# Reviewing a minibinder against the flagellar protein FlgN

The target was FlgN from Burkholderiaceae, possibly a single domain of it: MTRGEAVKRLIMNLRGDLARYEAFGDLLEKQLLAALSHDGVEMSRINAEVLVLAETLSVNLKARRVLAASIVGGDGPATIGDVLAKLSAAPREVLSRESQRFAECVERCKRLNERNAELIVSQQEILQRVFQKGDDLYAPN

The starting design was a 78-residue minibinder: MADDFDDDFFDDEDDDDEFEALRKLRKAQNKRNKKAFKKLRKKAAKGDEDADLIDVLEKYLKVLSELGLISMLSLFRP

Modelled complex:
């Protein structure tokens, strides 16, 4: 595989995962709504979609690591800076821009993920109190 | 889901050094959450509806904990 072909594949891989991170963020918003509604069927459906997306993103990350190593040609793991240093100005500009946008999409999904995790912990804590109060409601003295 | 994913994010190896502190925090949090949901299931043992909801919430939280993982946040590796 030529360096030029590896660069094209890297950019295409990034663009595909940008779209997947956008879809992931949308699923995380739907998860929040389903959790607030206690809609167990909808939560289970969205969980399955999230796991499929997470698996695909993991596979594509590994593919990006291989492509980056091929472009850089060294022994160690390649960084984005190492890859950019190997490129002429036009593909460097494209990859730099896509990488920045990629980081923004990932950060959005991280924030949504953290927000949803905090909600689920809060719901677990609320349910524990509800079950304790249920016991107290009917307990004599 | 496999037992490997249930308890131990710590499957292997070279990744650990770069993100060791973050993994330890997530592992501890996952264990705390697992204990809390086990306690919650015991309190709610009377209803199938409650058990199903509790199971989905715990699975959801475990997925979200794993999705905060480095591999999804990294373009390559730092």
């Amino acid at each position: 595989m030529t360096r030029g072909e590896a660069v094209k594949r890297l950019i295409m891989n990034l663009r595909g995962d940008l779209a997947r991170y956008e879809a992931f963020g949308d699923l995380l918003e739907k998860q929040l709504l389903a959790a607030l509604s206690h809609d167990g069927v909808e939560m289970s459906r969205i969980n399955a979609e999230v796991l499929v997306l997470a698996e695909t993103l993991s596979v594509n990350l590994k593919a990006r690591r291989v492509l980056a190593a091929s472009i850089v040609g060294g022994d160690g793991p390649a960084t984005i800076g190492d890859v950019l240093a190997k490129l002429s100005a036009a593909p460097r500009e494209v990859l730099s821009r896509e990488s920045q946008r990629f980081a923004e999409c990932v950060e959005r999904c991280k924030r949504l993920n953290e927000r949803n995790a905090e909600l689920i912990v809060s719901q677990q804590e609320i349910l524990q109190r509800v079950f304790q109060k249920g016991d107290d409601l009917y307990a004599p003295n | 889901m496999a037992d490997d994913f249930d308890d131990d994010f710590f499957d292997d190896e070279d990744d650990d050094d770069e993100f060791e502190a973050l993994r330890k925090l997530r592992k501890a949090q996952n264990k705390r959450n697992k204990k809390a949901f086990k306690k919650l299931r015991k309190k709610a043992a009377k209803g199938d509806e409650d058990a199903d909801l509790i199971d989905v919430l715990e699975k959801y939280l475990k997925v979200l904990s794993e999705l905060g993982l480095i591999s999804m946040l990294s373009l390559f590796r730092p």

The site was largely helical. The binder's first helix lay against target Gln124, Leu127, Gln128 and Phe131. Its second helix ran past target His38, Met43, Ile120, Asn113 and Phe24, ending near Arg64 and Ile80.

All structures and binding outcomes here came from computer modelling, and none was measured. Each step made substitutions in the best binder so far, called the parent, and was judged against it.

## The second helix and its C-terminal end

Step 1 combined D50P, L75R and R77F. Binder Asp50 had grazed target Phe131, and binder Arg77 had rested on Pro77. Binder Leu75 had lain against target Leu14, Ile80 and Phe102, with a backbone hydrogen bond to Arg64. Predicted affinity was lower, and the variant could not be placed reliably. A proline in a helix or a charge in a nonpolar patch could each have been responsible.

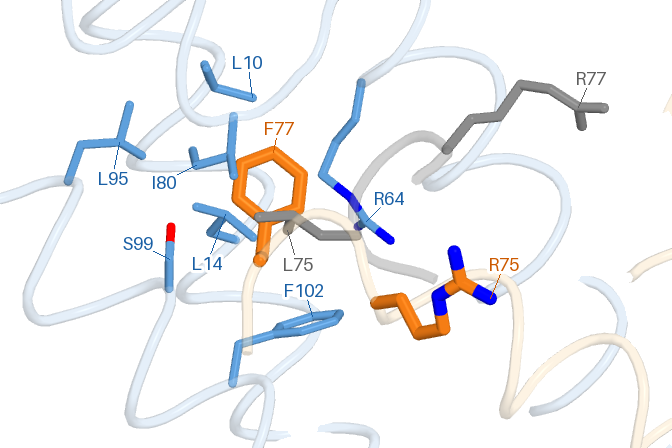
R77F and L75R near target Leu14, Arg64, Ile80 and Phe102, with old side chains gray, new ones orange and target residues blue. These views use one predicted model apiece and draw its polar contacts as dashes; some don't hold up in repeat predictions, and the text doesn't count them.

Step 2 made L57N, Y60H and L73F. Binder Leu57 and Tyr60 had both touched target Ile120, and the tyrosine had also met Gln31 and hydrogen-bonded to Asn116. Binder Leu73 had no stable partner. The variant was expected to be a weaker binder. Its position was uncertain, though reduced nonpolar cover for target Ile120 was a plausible cause.

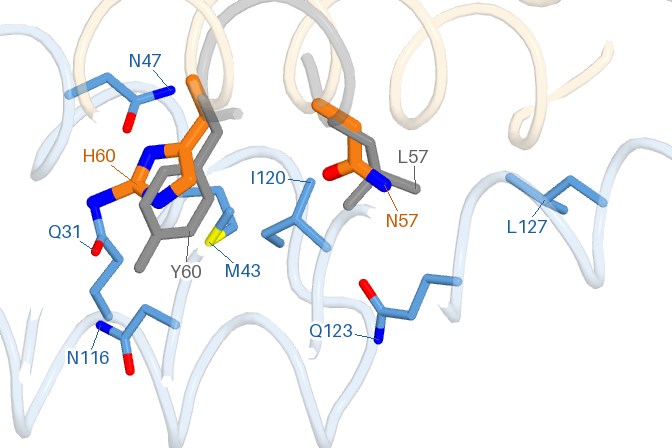
Y60H and L57N beside target Gln31, Asn116 and Ile120.

Step 3 was S71I alone, at a second-helix serine with no lasting hold on the target. The predicted gain was large, and this became the parent. Binder Ile71 nestled against target Cys109, Lys110 and Asn113, probably filling space that serine was too small and polar to use. Elsewhere, binder Phe5 and Phe9 reached target Leu51 and Glu55 respectively, and binder Lys43 hydrogen-bonded to Gln132. Binder Leu75 let go of target Arg64, Ile80 and Phe102.

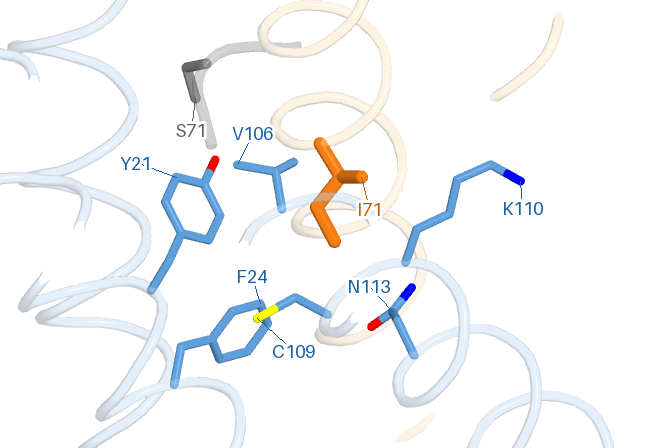
S71I among target Val106, Cys109, Lys110 and Asn113.

## The first helix and the tail

Step 4 brought together D12N, L40Q and G68N. Binder Asp12, in the N-terminal loop, had only brushed target Arg65, as binder Gly68 had Asn113. Binder Leu40 had sat among target Gln124, Leu127, Gln128 and Phe131. By the model, the variant was much less likely to bind, and no dependable arrangement emerged. Making the well-packed leucine polar was the likeliest cause, but it was not tested alone.

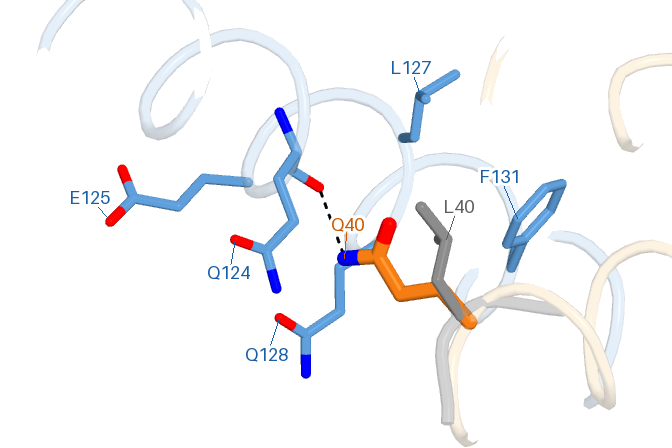
L40Q facing target Gln124, Leu127, Gln128 and Phe131.

Step 5 tried L40I, A44L and L53A. Binder Leu40 had occupied the patch just described, with binder Ala44 against target Phe131 and binder Leu53 against His38. These substitutions were predicted to weaken binding greatly. Binder Ile40 and Leu44 kept the old partners, but Ala53 fell short of target His38. The binder also lost Lys43's bond to target Gln132 and Asp50's contact with Phe131. Crowding around that ring, the shortened side chain at 53, or both may have mattered.

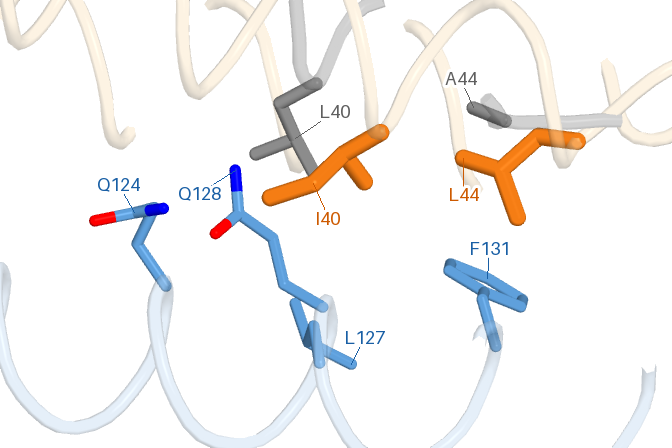
L40I and A44L beside target Leu127, Gln128 and Phe131.

Step 6 changed the tail with R77M and P78N. In this parent, binder Arg77 had no persistent contact, while binder Pro78 had leaned on target Ile80. Predicted affinity was higher, and both substitutions were carried forward. Binder Met77 lay against target Leu61, Arg64, Arg65 and Ile80, forming a backbone-to-backbone hydrogen bond with Ile80. Binder Asn78 bonded to the side chain and backbone of target Ser99. An uncharged, flexible side chain plausibly suited the arginine-lined surface better than another arginine, though the two changes were not separated.

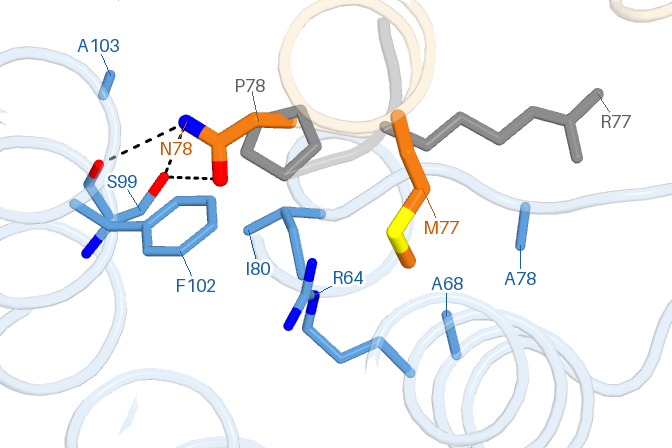
R77M and P78N near target Arg64, Ile80 and Ser99.

## The N-terminal loop and the helix faces

Step 7 introduced F9L, F10E and L61N. In the binder's loop, Phe9 had touched target Leu51, Ala54 and Glu55, with a backbone bond to Ser58, and Phe10 had covered target Ser58, Leu61 and Lys62. The binder's own Leu61 had contacted target Ala117, Ile120 and Val121. The result was a large predicted loss. Both loop positions disengaged, and binder Asn61 retained only target Ile120. Binder Ile54 reached target Phe131, but binder Ala36 lost its backbone bond to Gln128. Stripping nonpolar contact from two regions probably explained the drop.

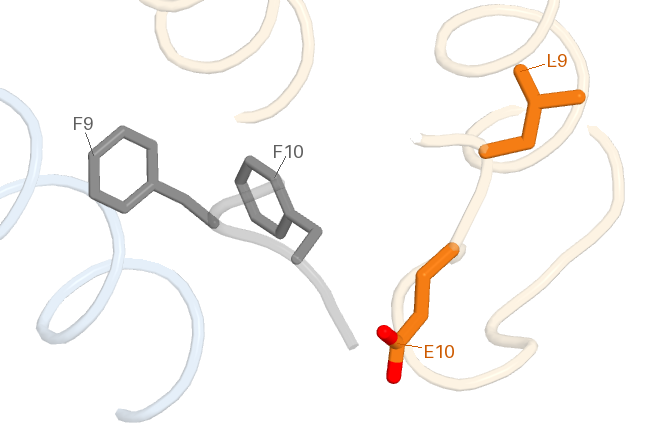
F9L and F10E, with no target residue near enough to draw.

Step 8 combined F10A, K59F and L61M. Binder Phe10 and Leu61 had the same partners as before, and binder Lys59 had skimmed target Asn47. This variant was expected to be a weaker binder. Binder Phe59 gained target Asn47 and Leu51, but Ala10 held nothing and Met61 missed target Ala117. The binder's Ala36 bond vanished again, as did the contacts of its Leu40 with target Gln124 and its Leu67 with Ala54. The new aromatic contact apparently could not offset these losses.

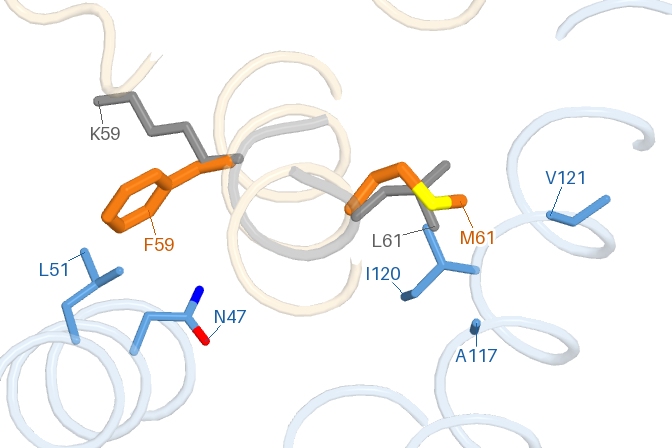
L61M and K59F with target Asn47, Leu51, Ala117, Ile120 and Val121.

Step 9 made only F37Y, where the binder's first-helix phenylalanine had rested on target Gln124. Predicted affinity was far lower, and the model settled on no trustworthy complex. The added hydroxyl may have lacked room or a partner, but the contacts did not explain so large an effect.

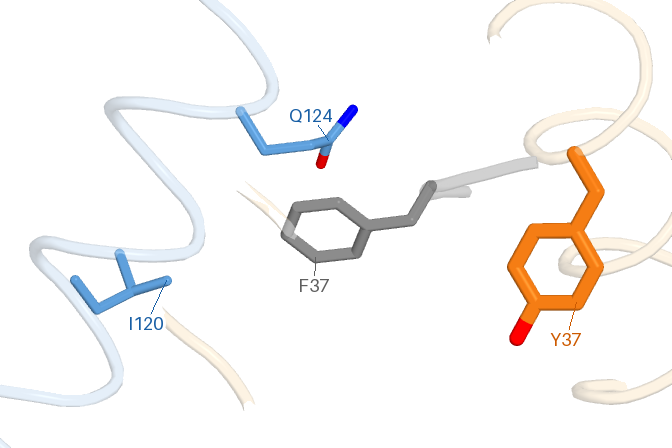
F37Y near target Ile120 and Gln124.

## The middle of the second helix

Step 10 removed a hydroxyl with Y60F. Binder Tyr60 had lain among target Gln31, Met43, Asn47 and Ile120, hydrogen-bonding to the Met43 backbone. Predicted affinity was essentially unchanged, and the parent stayed. Phenylalanine kept the packing without the bond, suggesting that the hydroxyl added little.

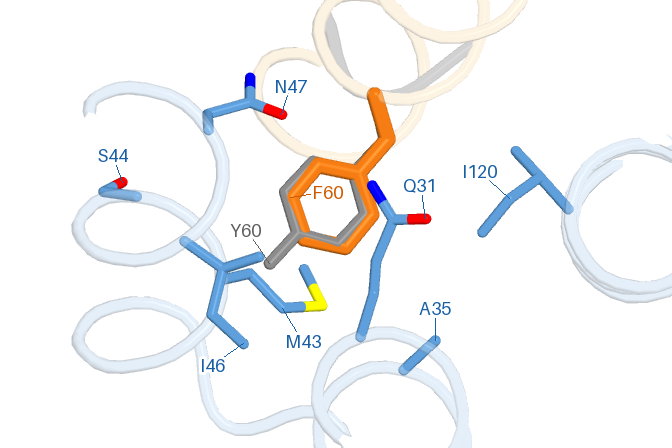
Y60F among target Gln31, Met43, Asn47 and Ile120.

Step 11 made Y60Q, L64N and L67F along one helical face. Besides the Tyr60 contacts just described, binder Leu64 had touched target Asn113, Asn116 and Ala117, with a backbone bond to Asn113. Binder Leu67 had met target Phe24, Val50 and Ala54. The set was predicted to strengthen binding and became the parent.

Binder Gln60 kept target Gln31, Met43 and Ile120. Binder Asn64 added hydrogen bonds to target Gln31 and Asn113, while binder Phe67 kept leucine's partners and extended to target Leu53 and Leu57. Binder Val56 also reached target Gly40. An amide between polar groups and a larger ring in a nonpolar pocket both made chemical sense, but neither could be credited alone.

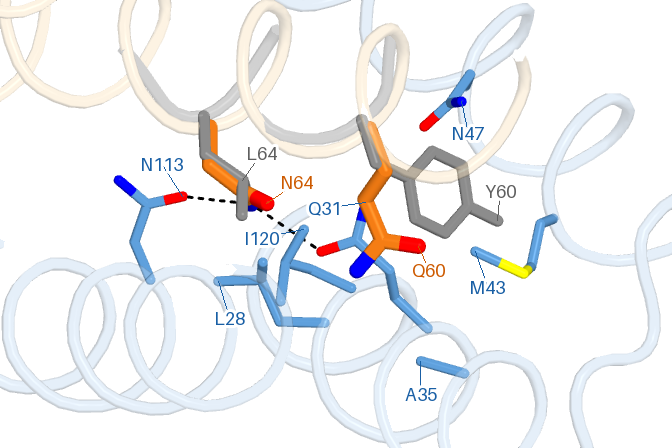
Y60Q and L64N near target Gln31, Met43, Asn113 and Ile120.

Step 12 was K59L, at a binder lysine that had only grazed target Asn47 and Leu51. It gave a predicted loss. Leucine merely brushed target Asn47, and such faint contacts did not account for the outcome.

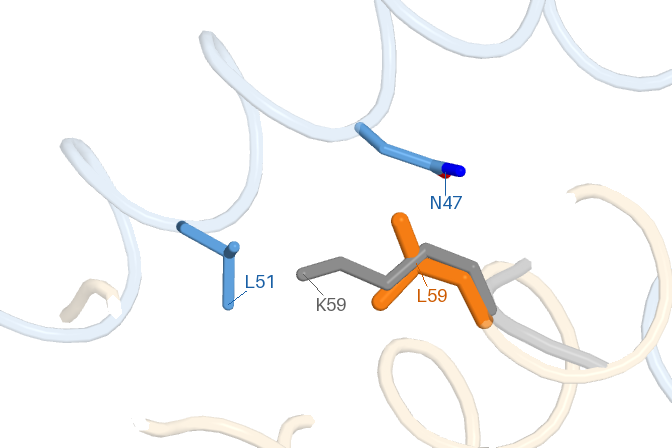
K59L beside target Asn47 and Leu51.

## The loops and the second helix

Step 13 tested S74T. Binder Ser74 had hydrogen-bonded to target Tyr21 and touched Phe102. The model saw no real change in affinity, so serine stayed. Threonine preserved both interactions and added target Val106, while binder Lys43 lost its bond to Gln132 and binder Met77 left Thr79. Either small hydroxyl side chain seemed adequate.

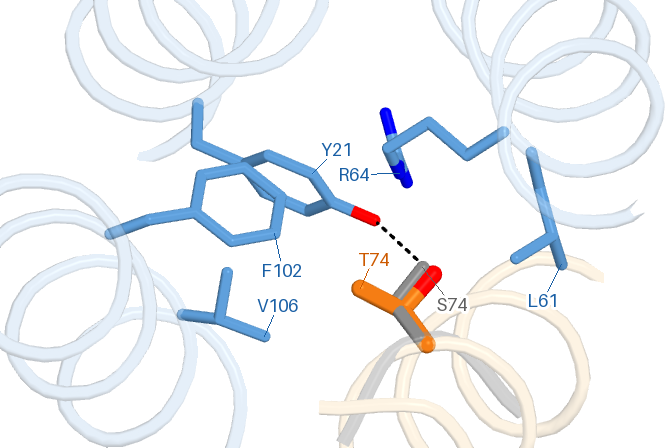
S74T with target Tyr21, Phe102 and Val106.

Step 14 placed G47N in the loop between the binder's helices, where glycine had made no sustained contact. Predicted binding held level, and the substitution was not kept. Asparagine also stayed clear of the target, which probably explained the indifference, although binder Asn64 slipped off target Ala117.

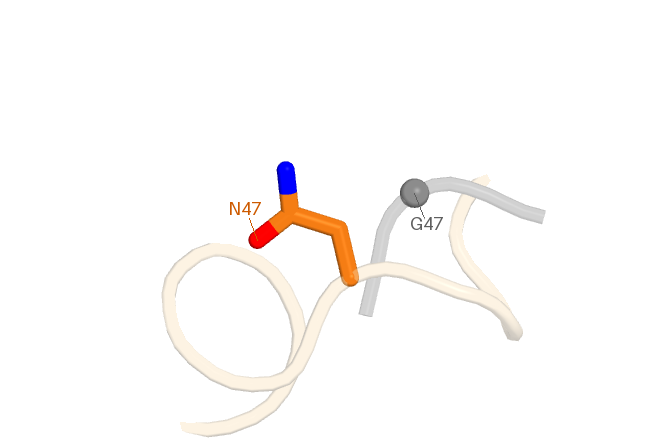
G47N, with no target residue within drawing range.

Step 15 tried N78T, replacing the binder residue that had bonded to target Ser99. Expected affinity was about the same, and the parent was retained. Threonine gave up those bonds and leaned on target Phe102, while binder Met77 lost Thr79 and Ile80 and binder Asn64 lost Ala117. The Ser99 bonds therefore appeared replaceable.

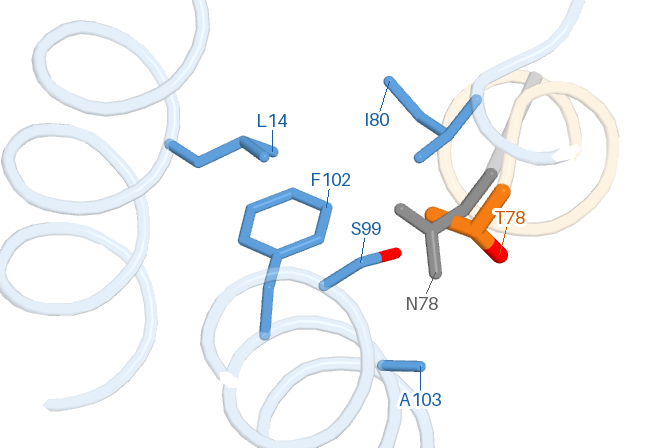
N78T near target Ile80, Ser99 and Phe102.

Step 16 made Q60R, where binder Gln60 had fitted against target Gln31, Met43 and Ile120. By the model, this variant was less likely to bind. Arginine kept the latter two but lost target Gln31. Binder Asn64 engaged target Asn113 more closely, yet binder Leu53 left His38, binder Val56 left Gly40, and binder Asp16 lost its salt bridge to Arg65. A long, charged side chain may have fitted poorly where neutral ones had been accepted.

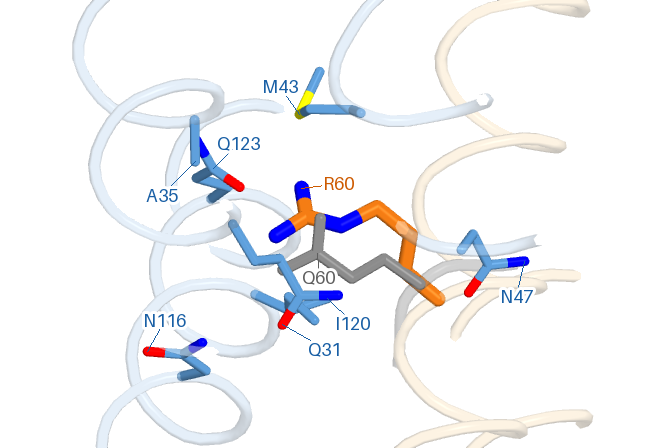
Q60R among target Gln31, Met43 and Ile120.

Step 17 enlarged a loop aromatic with F5W. Binder Phe5 had rested on target Leu51. The prediction hardly moved, and phenylalanine remained. Tryptophan found no stable partner, implying that this contact was worth little.

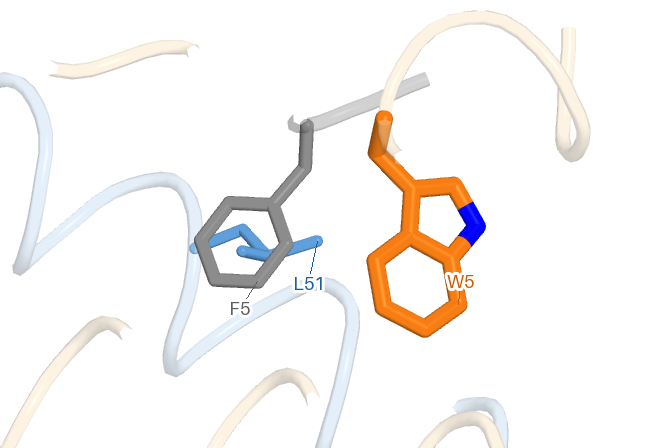
F5W beside target Leu51.

Step 18 was F9Y, at a binder residue that by then touched only target Ala54. Again there was no clear predicted gain or loss, and the parent stood. Tyrosine made no consistent contact, so this position too seemed peripheral in this parent.

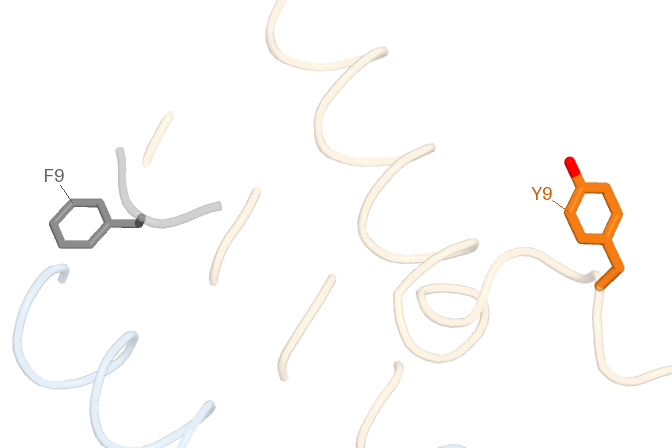
F9Y, with no target residue close enough to show.

Step 19 combined Q60I, F67Y and S74L. Binder Gln60 had touched target Gln31, Met43 and Ile120, and binder Phe67 had filled the pocket of target Phe24, Val50, Leu53, Ala54 and Leu57. Binder Ser74 had bonded to target Tyr21 beside Phe102. The variant was expected to be a much weaker binder.

Binder Ile60 kept the same partners, but Tyr67 held only target Phe24 and Leu28. Binder Leu74 touched target Tyr21 and Leu61 without the hydrogen bond, and binder Lys43 lost its bond to Gln128. A hydroxyl disrupting the nonpolar pocket was a plausible cause, although the change at 74 may have contributed as well.

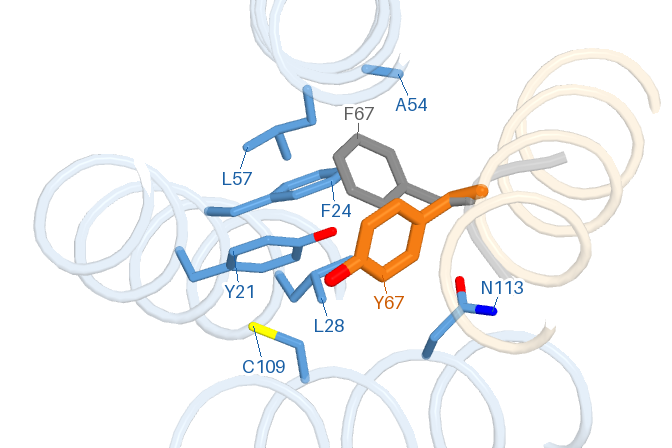
F67Y near target Phe24, Leu28, Ala54 and Leu57.

## The resulting interface

The best design came from step 11 and carried Y60Q, L64N, L67F, S71I, R77M and P78N. Its modelled interface was confident, and its predicted affinity was far higher than that of the starting design.

Its sequence was: MADDFDDDFFDDEDDDDEFEALRKLRKAQNKRNKKAFKKLRKKAAKGDEDADLIDVLEKQLKVNSEFGLIIMLSLFMN

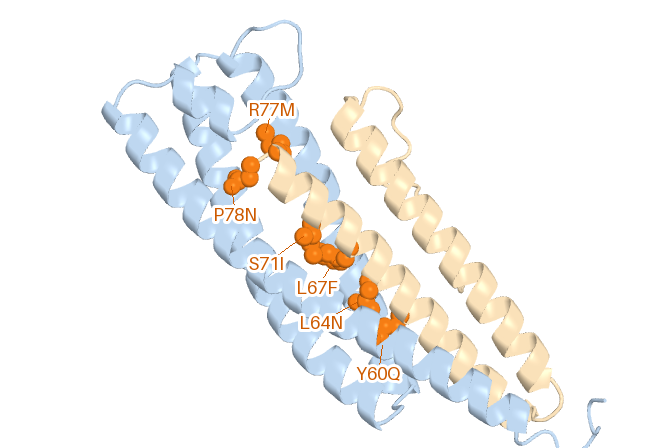
The whole final complex, with the target pale blue, the binder pale orange and side chains that differ from the start as orange spheres.

The predictions favored a binder anchored along its second helix. The clearest single gain came from isoleucine at binder position 71, against target Cys109, Lys110 and Asn113. Phenylalanine at 67 in the pocket around target Phe24, asparagine at 64 between target Gln31 and Asn113, and glutamine at 60 were favored as a group. So were methionine at 77, beside target Ile80, and asparagine at 78, although threonine served equally well there. Binder position 74 accepted serine or threonine facing target Tyr21.

The model also favored keeping binder Phe37, Leu40 and Ala44 against the target surface from Gln124 to Phe131, binder Leu53 on target His38, and binder Leu57 and Leu61 over target Ile120. The evidence for all but Phe37 came from combined substitutions. Binder positions 5, 9 and 47 tolerated the single changes tried.

Individually, tyrosine at binder position 37, leucine at 59 and arginine at 60 were predicted to weaken binding. Polar replacements at 40, 57, 61 and 67, and removal of binder Phe10, appeared only in combinations with lower predicted affinity, so the predictions argued more tentatively for avoiding them.